# Nanobody replacements against the RimM PRC barrel

A strand tyrosine, offering both its ring and its backbone to a binder, marked this site on the PRC barrel domain of ribosome maturation factor RimM from Campylobacter concisus. Structures and outcomes alike came from computer prediction, with nothing measured at the bench.

Target sequence: KDEFFQFDIIGLKVVENGEILGIVEDIQDNFANSLLYIKTDEVLIAAGKPKNFYIPYLERFIESVNLDSGEILVKGARDI

Starting nanobody: EVQLVESGGGLVQAGGSLRLSCVASGITISDDVMAWYRQPPGNERDWVATIIEDPTQYADSVKGRFTVSRDNAKNTLYLQMNSLEPEDTATYYCWDYNHEIWGQGTLVTVSS

A model of the two together, with the target as the first chain:
Amino acid sequence: KDEFFQFDIIGLKVVENGEILGIVEDIQDNFANSLLYIKTDEVLIAAGKPKNFYIPYLERFIESVNLDSGEILVKGARDI
Amino acid sequence: EVQLVESGGGLVQAGGSLRLSCVASGITISDDVMAWYRQPPGNERDWVATIIEDPTQYADSVKGRFTVSRDNAKNTLYLQMNSLEPEDTATYYCWDYNHEIWGQGTLVTVSS
Repeated sequence: KDEFFQFDIIGLKVVENGEILGIVEDIQDNFANSLLYIKTDEVLIAAGKPKNFYIPYLERFIESVNLDSGEILVKGARDI
Repeated sequence: EVQLVESGGGLVQAGGSLRLSCVASGITISDDVMAWYRQPPGNERDWVATIIEDPTQYADSVKGRFTVSRDNAKNTLYLQMNSLEPEDTATYYCWDYNHEIWGQGTLVTVSS
């Protein structure tokens, strides 16, 4: 699990199982934990999904972060 | 059968308090990442709070007024809501990130 600065993660495309869910718009930190604030992809909003949602920045929900491709792969977020 | 069931909603005057419960059955939620979301009438679902470990993270709009807690013996997540305002009117849902399930919701109406 690689360590990334907040500014490196904002703007990454959020992908689950090949589906684009949205873009990381902001990170909410507390003392011990980070939540990623996701702006939902416009296609999903048009299909009735909320305009935003949150994903915990934890290994069980974040499969990988690829700064070169501009993607962050997640799991367990599609039904939020 | 696996489910989350919220309760404790109702009509309350502005400035009042309510305590919501989210009881899990068919799964154990004691170690899960849990969240509260709410959906105001006619609006999209908004994030309220997420409990991972300590401390719980809260939306700015509820910080200092709302508190999340768990009772592992009862397999229950709580939301204590104090100093309620009319804009807190919404259906409140619990979400389990680990098991990926929503509760059915409980309606909170705050009158001015």

Numbering runs sequentially along each chain, without an antibody scheme, and residues belong to the nanobody unless assigned to the target. Initially, CDR2 lay along target Gln28 to Leu35, while CDR3 reached that tyrosine, target Tyr54, and target Phe61 and Ile80. The starting design served as the current lead until a variant displaced it.

## Trial 1: Pro55Trp and Glu100Ser

Pro55 in CDR2 rested against target Asn30 and Phe31, its backbone hydrogen-bonded to the former. Glu100 in CDR3 touched target Gly76, near target Asp79. Replacing them with tryptophan and serine was predicted to be very harmful. No reliable pose emerged; the bulky indole may have crowded the target loop.

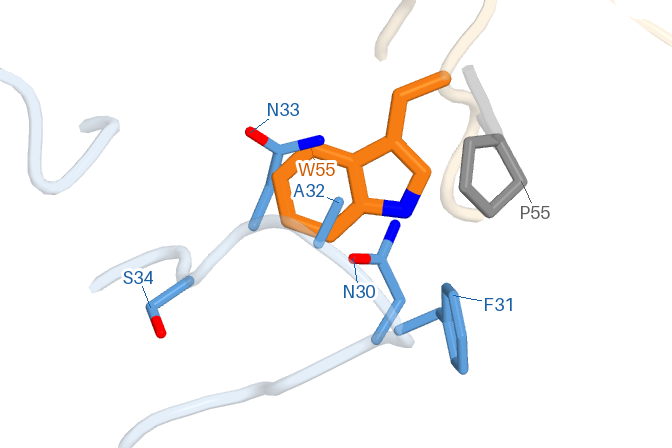
Pro55Trp is overlaid on the earlier pose, with the old side chain gray, the new one orange and target Asn30 to Ser34 blue. Each close-up shows one of several predicted models, with close polar atoms joined by dashes; the text counts only contacts that most of the models share.

## Trial 2: Glu53Tyr and Asn98Lys

Glu53 in CDR2 grazed target Asn33, and Asn98 in CDR3 brushed target Arg60 and Phe61. The variant came out far behind in the prediction. Its placement was uncertain, and such light contacts explained little, although lysine might have been repelled by the target arginine.

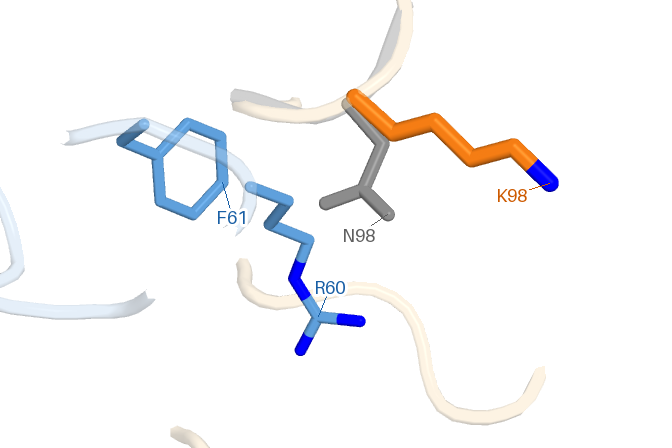
Asn98Lys is overlaid on the earlier pose beside target Arg60 and Phe61.

## Trial 3: Ile52Leu and Tyr97Gln

Ile52 in CDR2 contacted target Asn33 and Leu58. Tyr97 in CDR3 hydrogen-bonded to the target Tyr54 backbone and nestled against target Pro56, Phe61 and Ile80. The predicted effect was negative. The new contacts were unresolved, but glutamine plausibly covered that hydrophobic patch less well than a ring.

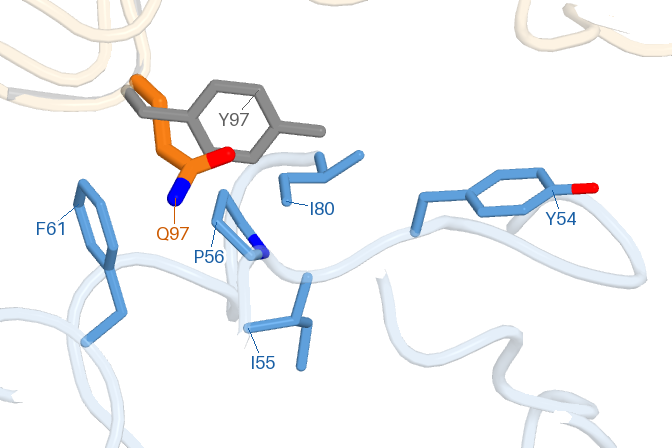
Tyr97Gln is superimposed on the earlier pose among target Tyr54, Pro56, Phe61 and Ile80.

## Trial 4: Gln57Phe and Tyr97Leu

Gln57 in CDR2 lay against target Asn30 and Leu35 and bonded to the target Asn33 backbone, as Tyr97 did to that of target Tyr54. These replacements were predicted to weaken binding greatly. No dependable arrangement appeared, perhaps because neither new side chain could form hydrogen bonds.

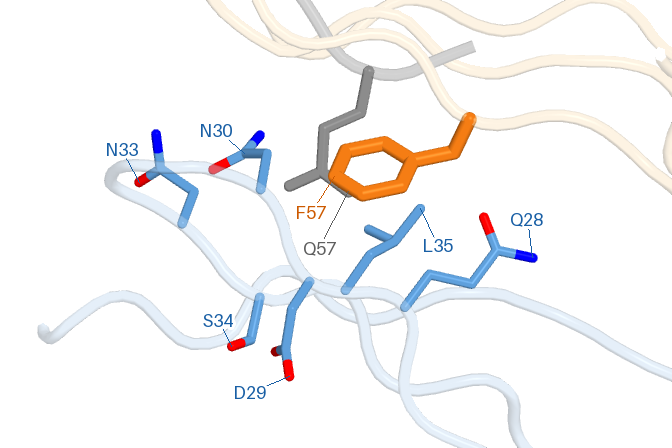
Gln57Phe appears with target Gln28, Asn30, Asn33 and Leu35.

## Trial 5: Thr50Trp and Pro55Ala

Thr50 in CDR2 touched target Leu35, while Pro55 met target Asn30 and Phe31. With tryptophan and alanine, the nanobody was predicted to bind much worse and could not be placed reliably. Tryptophan may have overfilled threonine's space, or losing proline's ring may have altered the loop.

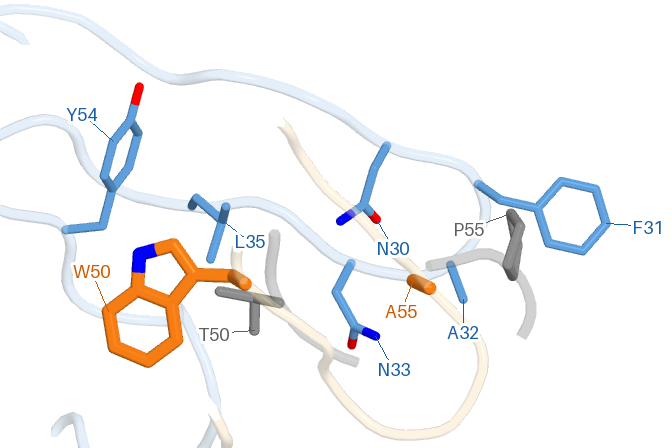
Pro55Ala and Thr50Trp appear with target Asn30, Phe31, Leu35 and Tyr54.

## Trial 6: Pro55Asp and Glu100Leu

Pro55 leaned on target Asn30 and Phe31, and Glu100 touched target Gly76 near the like charge of target Asp79. The pair was predicted to be harmless, and the current lead stayed. Asp55 hydrogen-bonded to target Asn30 and Asn33 and touched target Ala32, while Leu100 still met target Gly76. New polar bonds and reduced repulsion may have offset the loss of proline's packing.

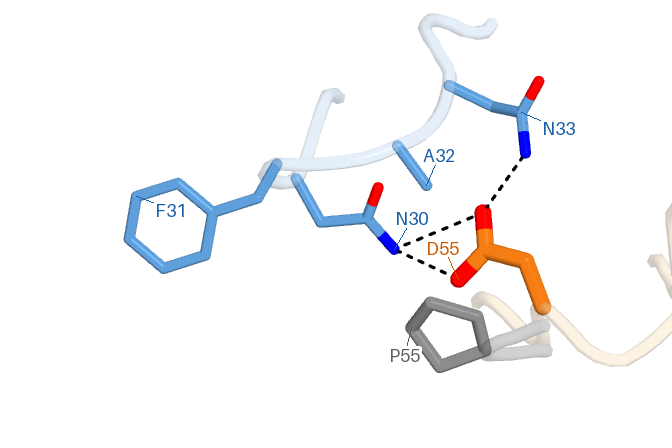
Pro55Asp is shown beside target Asn30 to Asn33.

## Trial 7: Glu53Asp and Pro55Val

Glu53 only skimmed target Asn33, whereas Pro55 sat against target Asn30 and Phe31. The predicted effect was strongly negative, with no trustworthy pose. Branched, nonpolar valine may have suited the asparagine-bearing loop poorly, though the shorter acid could have contributed.

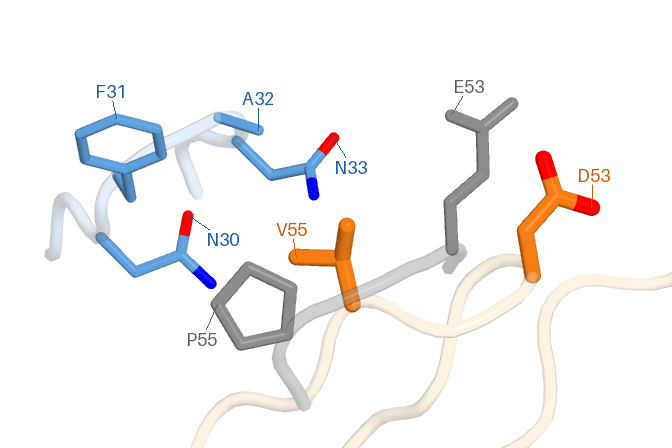
Pro55Val and Glu53Asp are overlaid on the earlier pose near target Asn30 to Asn33.

## Trial 8: Glu53Gly and Pro55Val

Valine again replaced the proline beside target Asn30, while glycine removed the side chain grazing target Asn33. This variant came out behind in the prediction, its contacts uncertain. The setback was smaller than with Asp53, possibly because a flexible glycine helped accommodate valine.

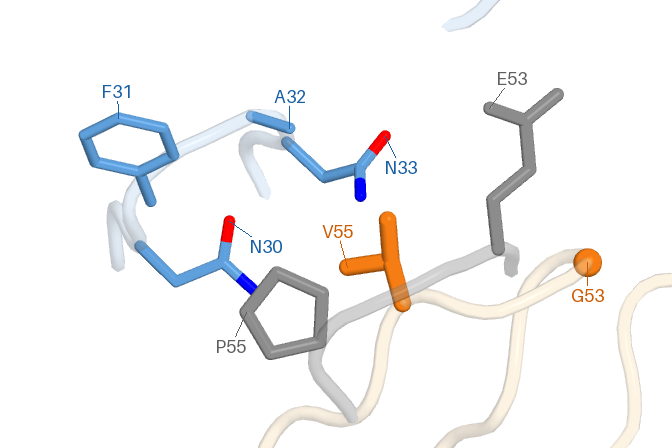
Pro55Val and Glu53Gly are superimposed on the earlier pose near target Asn30 to Asn33.

## Trial 9: Ser30Glu and Glu100Ser

Ser30 in CDR1 had no lasting contact with the target, and Glu100 lay on target Gly76 near target Asp79. The replacements were predicted to strengthen binding, and both entered the current lead. Ser100 hydrogen-bonded to the target Gly76 backbone, while Glu30 found no consistent partner. Trading charge repulsion for a hydrogen bond was the likelier explanation, although neither replacement was tested alone.

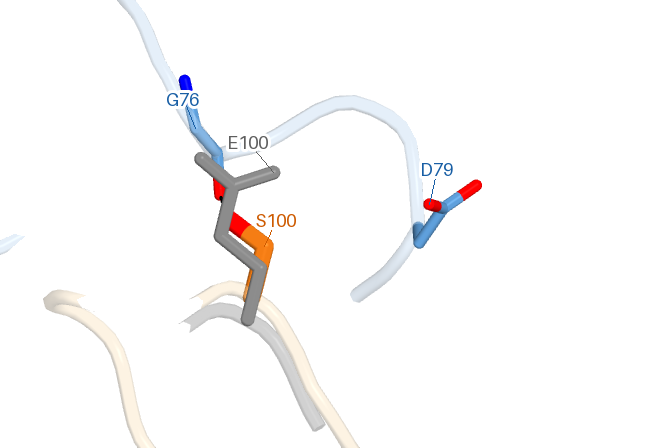
Glu100Ser appears with target Gly76 and Asp79.

## Trial 10: Glu53Leu and Tyr97Trp

Glu53 lightly touched target Asn33. Tyr97 fitted among target Tyr54, Pro56, Phe61 and Ile80, bonding to the target tyrosine's backbone. The pair was predicted to be very harmful. The geometry remained unsettled, but tryptophan's larger ring may have fitted the patch poorly.

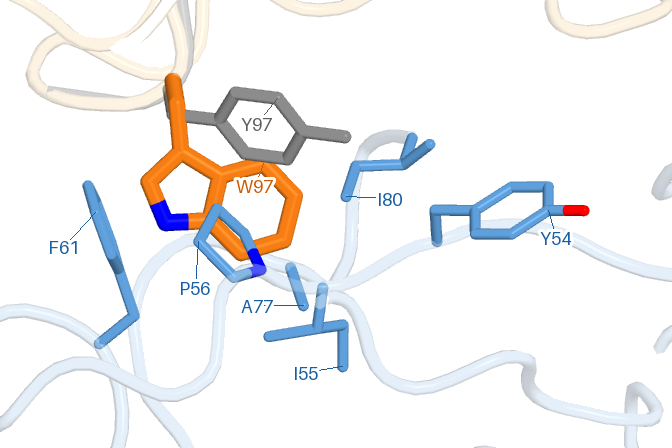
Tyr97Trp is overlaid on the earlier pose among target Tyr54, Pro56, Phe61 and Ile80.

## Trial 11: Tyr58Phe and Tyr97Trp

Tyr58 in CDR2 just reached target Gln28, and Tyr97 held its bond to target Tyr54. In the prediction, this variant fell far behind and lacked a convincing pose. A second loss with Trp97 cast suspicion on that shared replacement without isolating it.

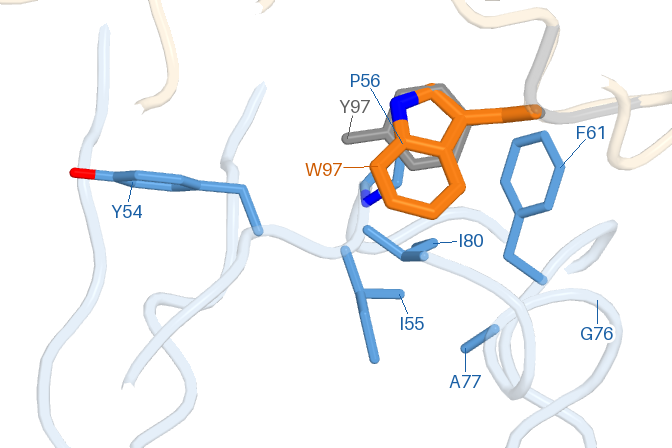
Tyr97Trp is set onto the earlier pose near target Tyr54, Phe61, Gly76 and Ile80.

## Trial 12: Tyr97Phe and Ser100Arg

Tyr97 and Ser100 bonded to the target backbone at Tyr54 and Gly76, respectively. Binding was predicted to weaken sharply, and no new contacts could be trusted. Phenylalanine kept the ring without its hydroxyl, and arginine added bulk and charge; either could have been responsible.

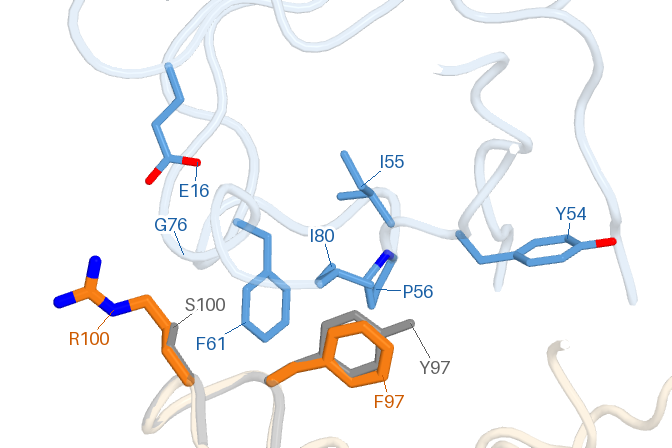
Tyr97Phe and Ser100Arg are overlaid on the earlier pose with target Glu16, Tyr54, Phe61 and Gly76.

## Trial 13: Pro55Ser and Tyr58Arg

Pro55 touched target Asn30 and bonded to it through the backbone, while Tyr58 grazed target Gln28. The predicted effect was positive, and both replacements joined the current lead. Ser55 hydrogen-bonded to target Asn30, and the Arg58 backbone to target Gln28. Elsewhere, the Thr56 backbone gained a bond to target Asn30, Gln57 met target Gln28, and framework Tyr37 met target Ile80. Together, the replacements may have let CDR2 settle more closely against the target.

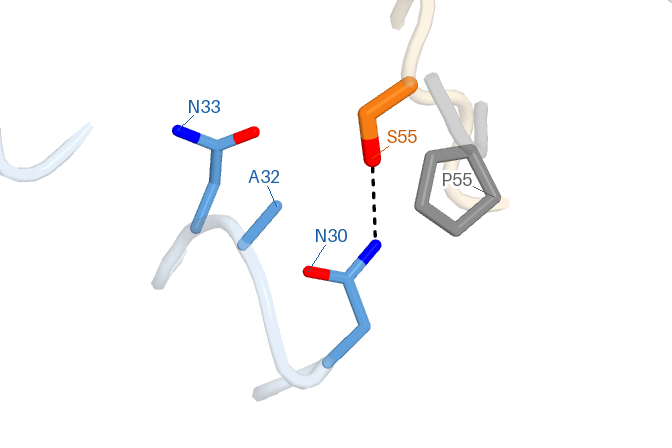
Pro55Ser is shown with target Asn30, Ala32 and Asn33.

## Trial 14: Ser55Asn and Tyr97Asp

Ser55 bonded to target Asn30, and Tyr97 covered the patch around target Phe61. This variant was predicted to bind far worse. Its pose was doubtful, but putting a charged aspartate against hydrophobic residues was probably costly.

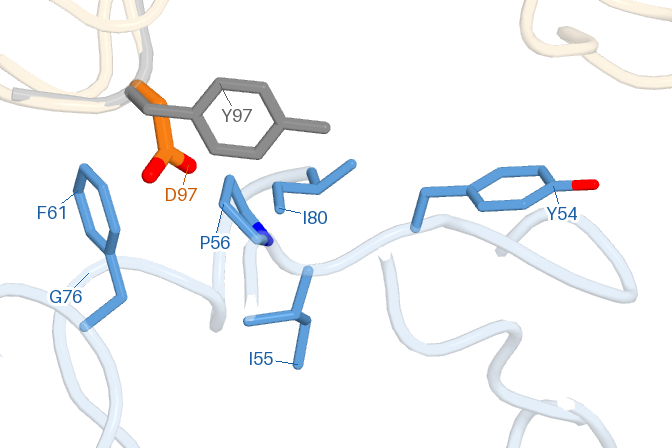
Tyr97Asp is superimposed on the earlier pose among target Tyr54, Pro56, Phe61 and Ile80.

## Trial 15: Ser55Val and Arg58Tyr

Ser55 bonded to target Asn30, and the Arg58 backbone to target Gln28. Introducing valine and restoring tyrosine had a strongly negative predicted effect, leaving no credible pose. Because earlier leads had tolerated Tyr58, valine, lacking serine's hydroxyl, seemed the likelier cause.

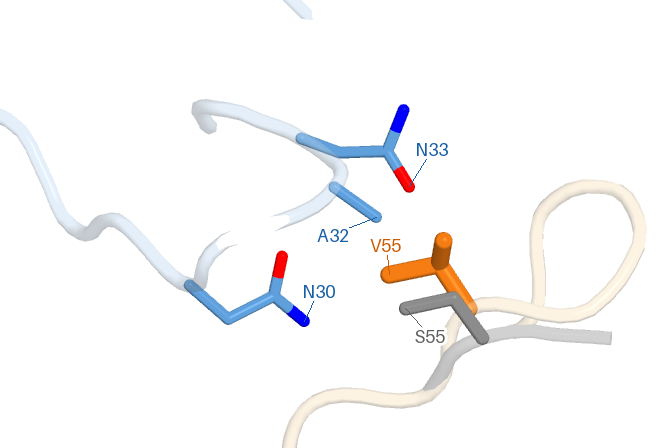
Ser55Val is overlaid on the earlier pose beside target Asn30, Ala32 and Asn33.

## Trial 16: Ile52Asn and Ser100Val

Ile52 rested on target Asn33 and Leu58, while Ser100 bonded to target Gly76. The pair came out far behind in the prediction. Without a reliable structure, lost hydrophobic packing and the missing serine hydroxyl both remained plausible causes.

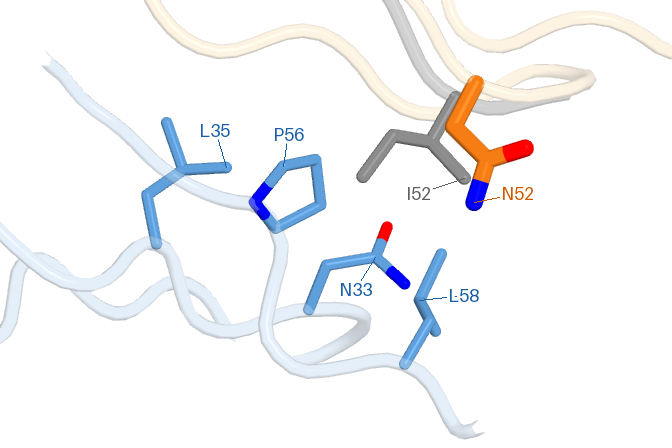
Ile52Asn is set onto the earlier pose near target Asn33, Leu35, Pro56 and Leu58.

## Trial 17: Tyr97Asn and Asn98Ser

Tyr97 lay among target Tyr54, Pro56, Phe61 and Ile80, and Asn98 now leaned on target Arg60. Shortening both was predicted to be very harmful. The interface was unresolved; asparagine was probably too short and polar to stand in for tyrosine.

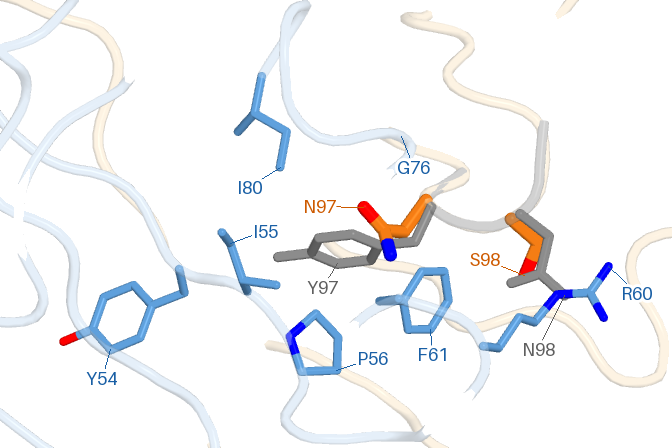
Tyr97Asn and Asn98Ser are overlaid on the earlier pose with target Tyr54, Arg60, Phe61 and Ile80.

## Trial 18: Tyr97Val and Ser100His

Tyr97 and Ser100 tied CDR3 to the backbone of target Tyr54 and Gly76. Their replacements were predicted to weaken binding severely, and the nanobody's position was unclear. Valine likely could not span the patch, and histidine may have been unable to reproduce serine's bond.

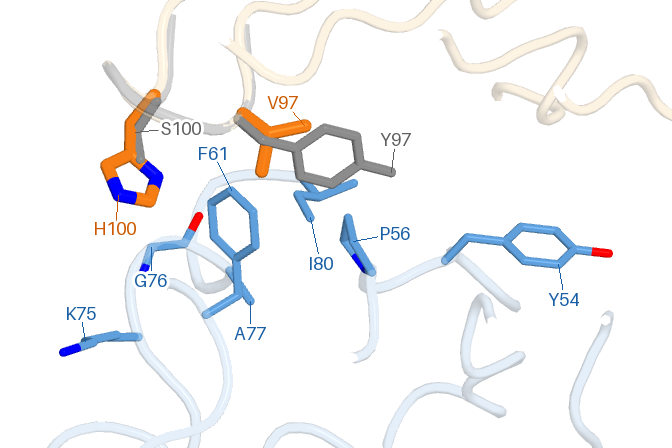
Tyr97Val and Ser100His are superimposed on the earlier pose near target Tyr54, Phe61, Gly76 and Ile80.

## The final design: Ser30Glu, Pro55Ser, Tyr58Arg and Glu100Ser

The best design came from trial 13. It finished far ahead of the start in the prediction, with a confidently modelled interface.

Final nanobody: EVQLVESGGGLVQAGGSLRLSCVASGITIEDDVMAWYRQPPGNERDWVATIIEDSTQRADSVKGRFTVSRDNAKNTLYLQMNSLEPEDTATYYCWDYNHSIWGQGTLVTVSS

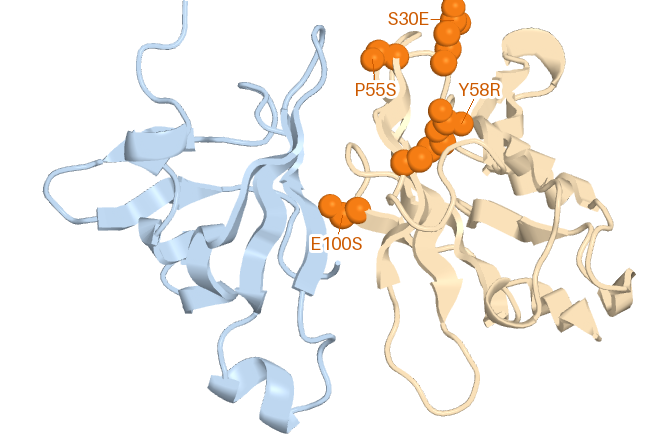
The final complex shows the target in pale blue and the nanobody in pale orange, with side chains changed from the start as orange spheres.

## What this target wants from a binder

The predictions favored keeping Tyr97, whose ring covered target Pro56, Phe61 and Ile80 while its hydroxyl reached the target Tyr54 backbone. Every variant replacing it fell behind, although each carried another replacement. They also favored a small hydrogen-bonding side chain at position 55, facing target Asn30, and a small, neutral one at position 100, near target Gly76 and Asp79. Serine filled both roles, arriving alongside Arg58 and Glu30, respectively.

Thr50, Ile52 and Gln57 supplied packing around target Asn33, Leu35 and Leu58, and no variant changing them advanced. Trp47 covered target Leu35 and Tyr54, Trp95 and Trp102 met target Asp79 and Ile80, and Glu44 and Arg45 touched target Pro50, but none of these was varied.

With the caution due to paired replacements, the predictions argued against valine or tryptophan at position 55, an acid beside target Asp79, and anything but tyrosine at position 97.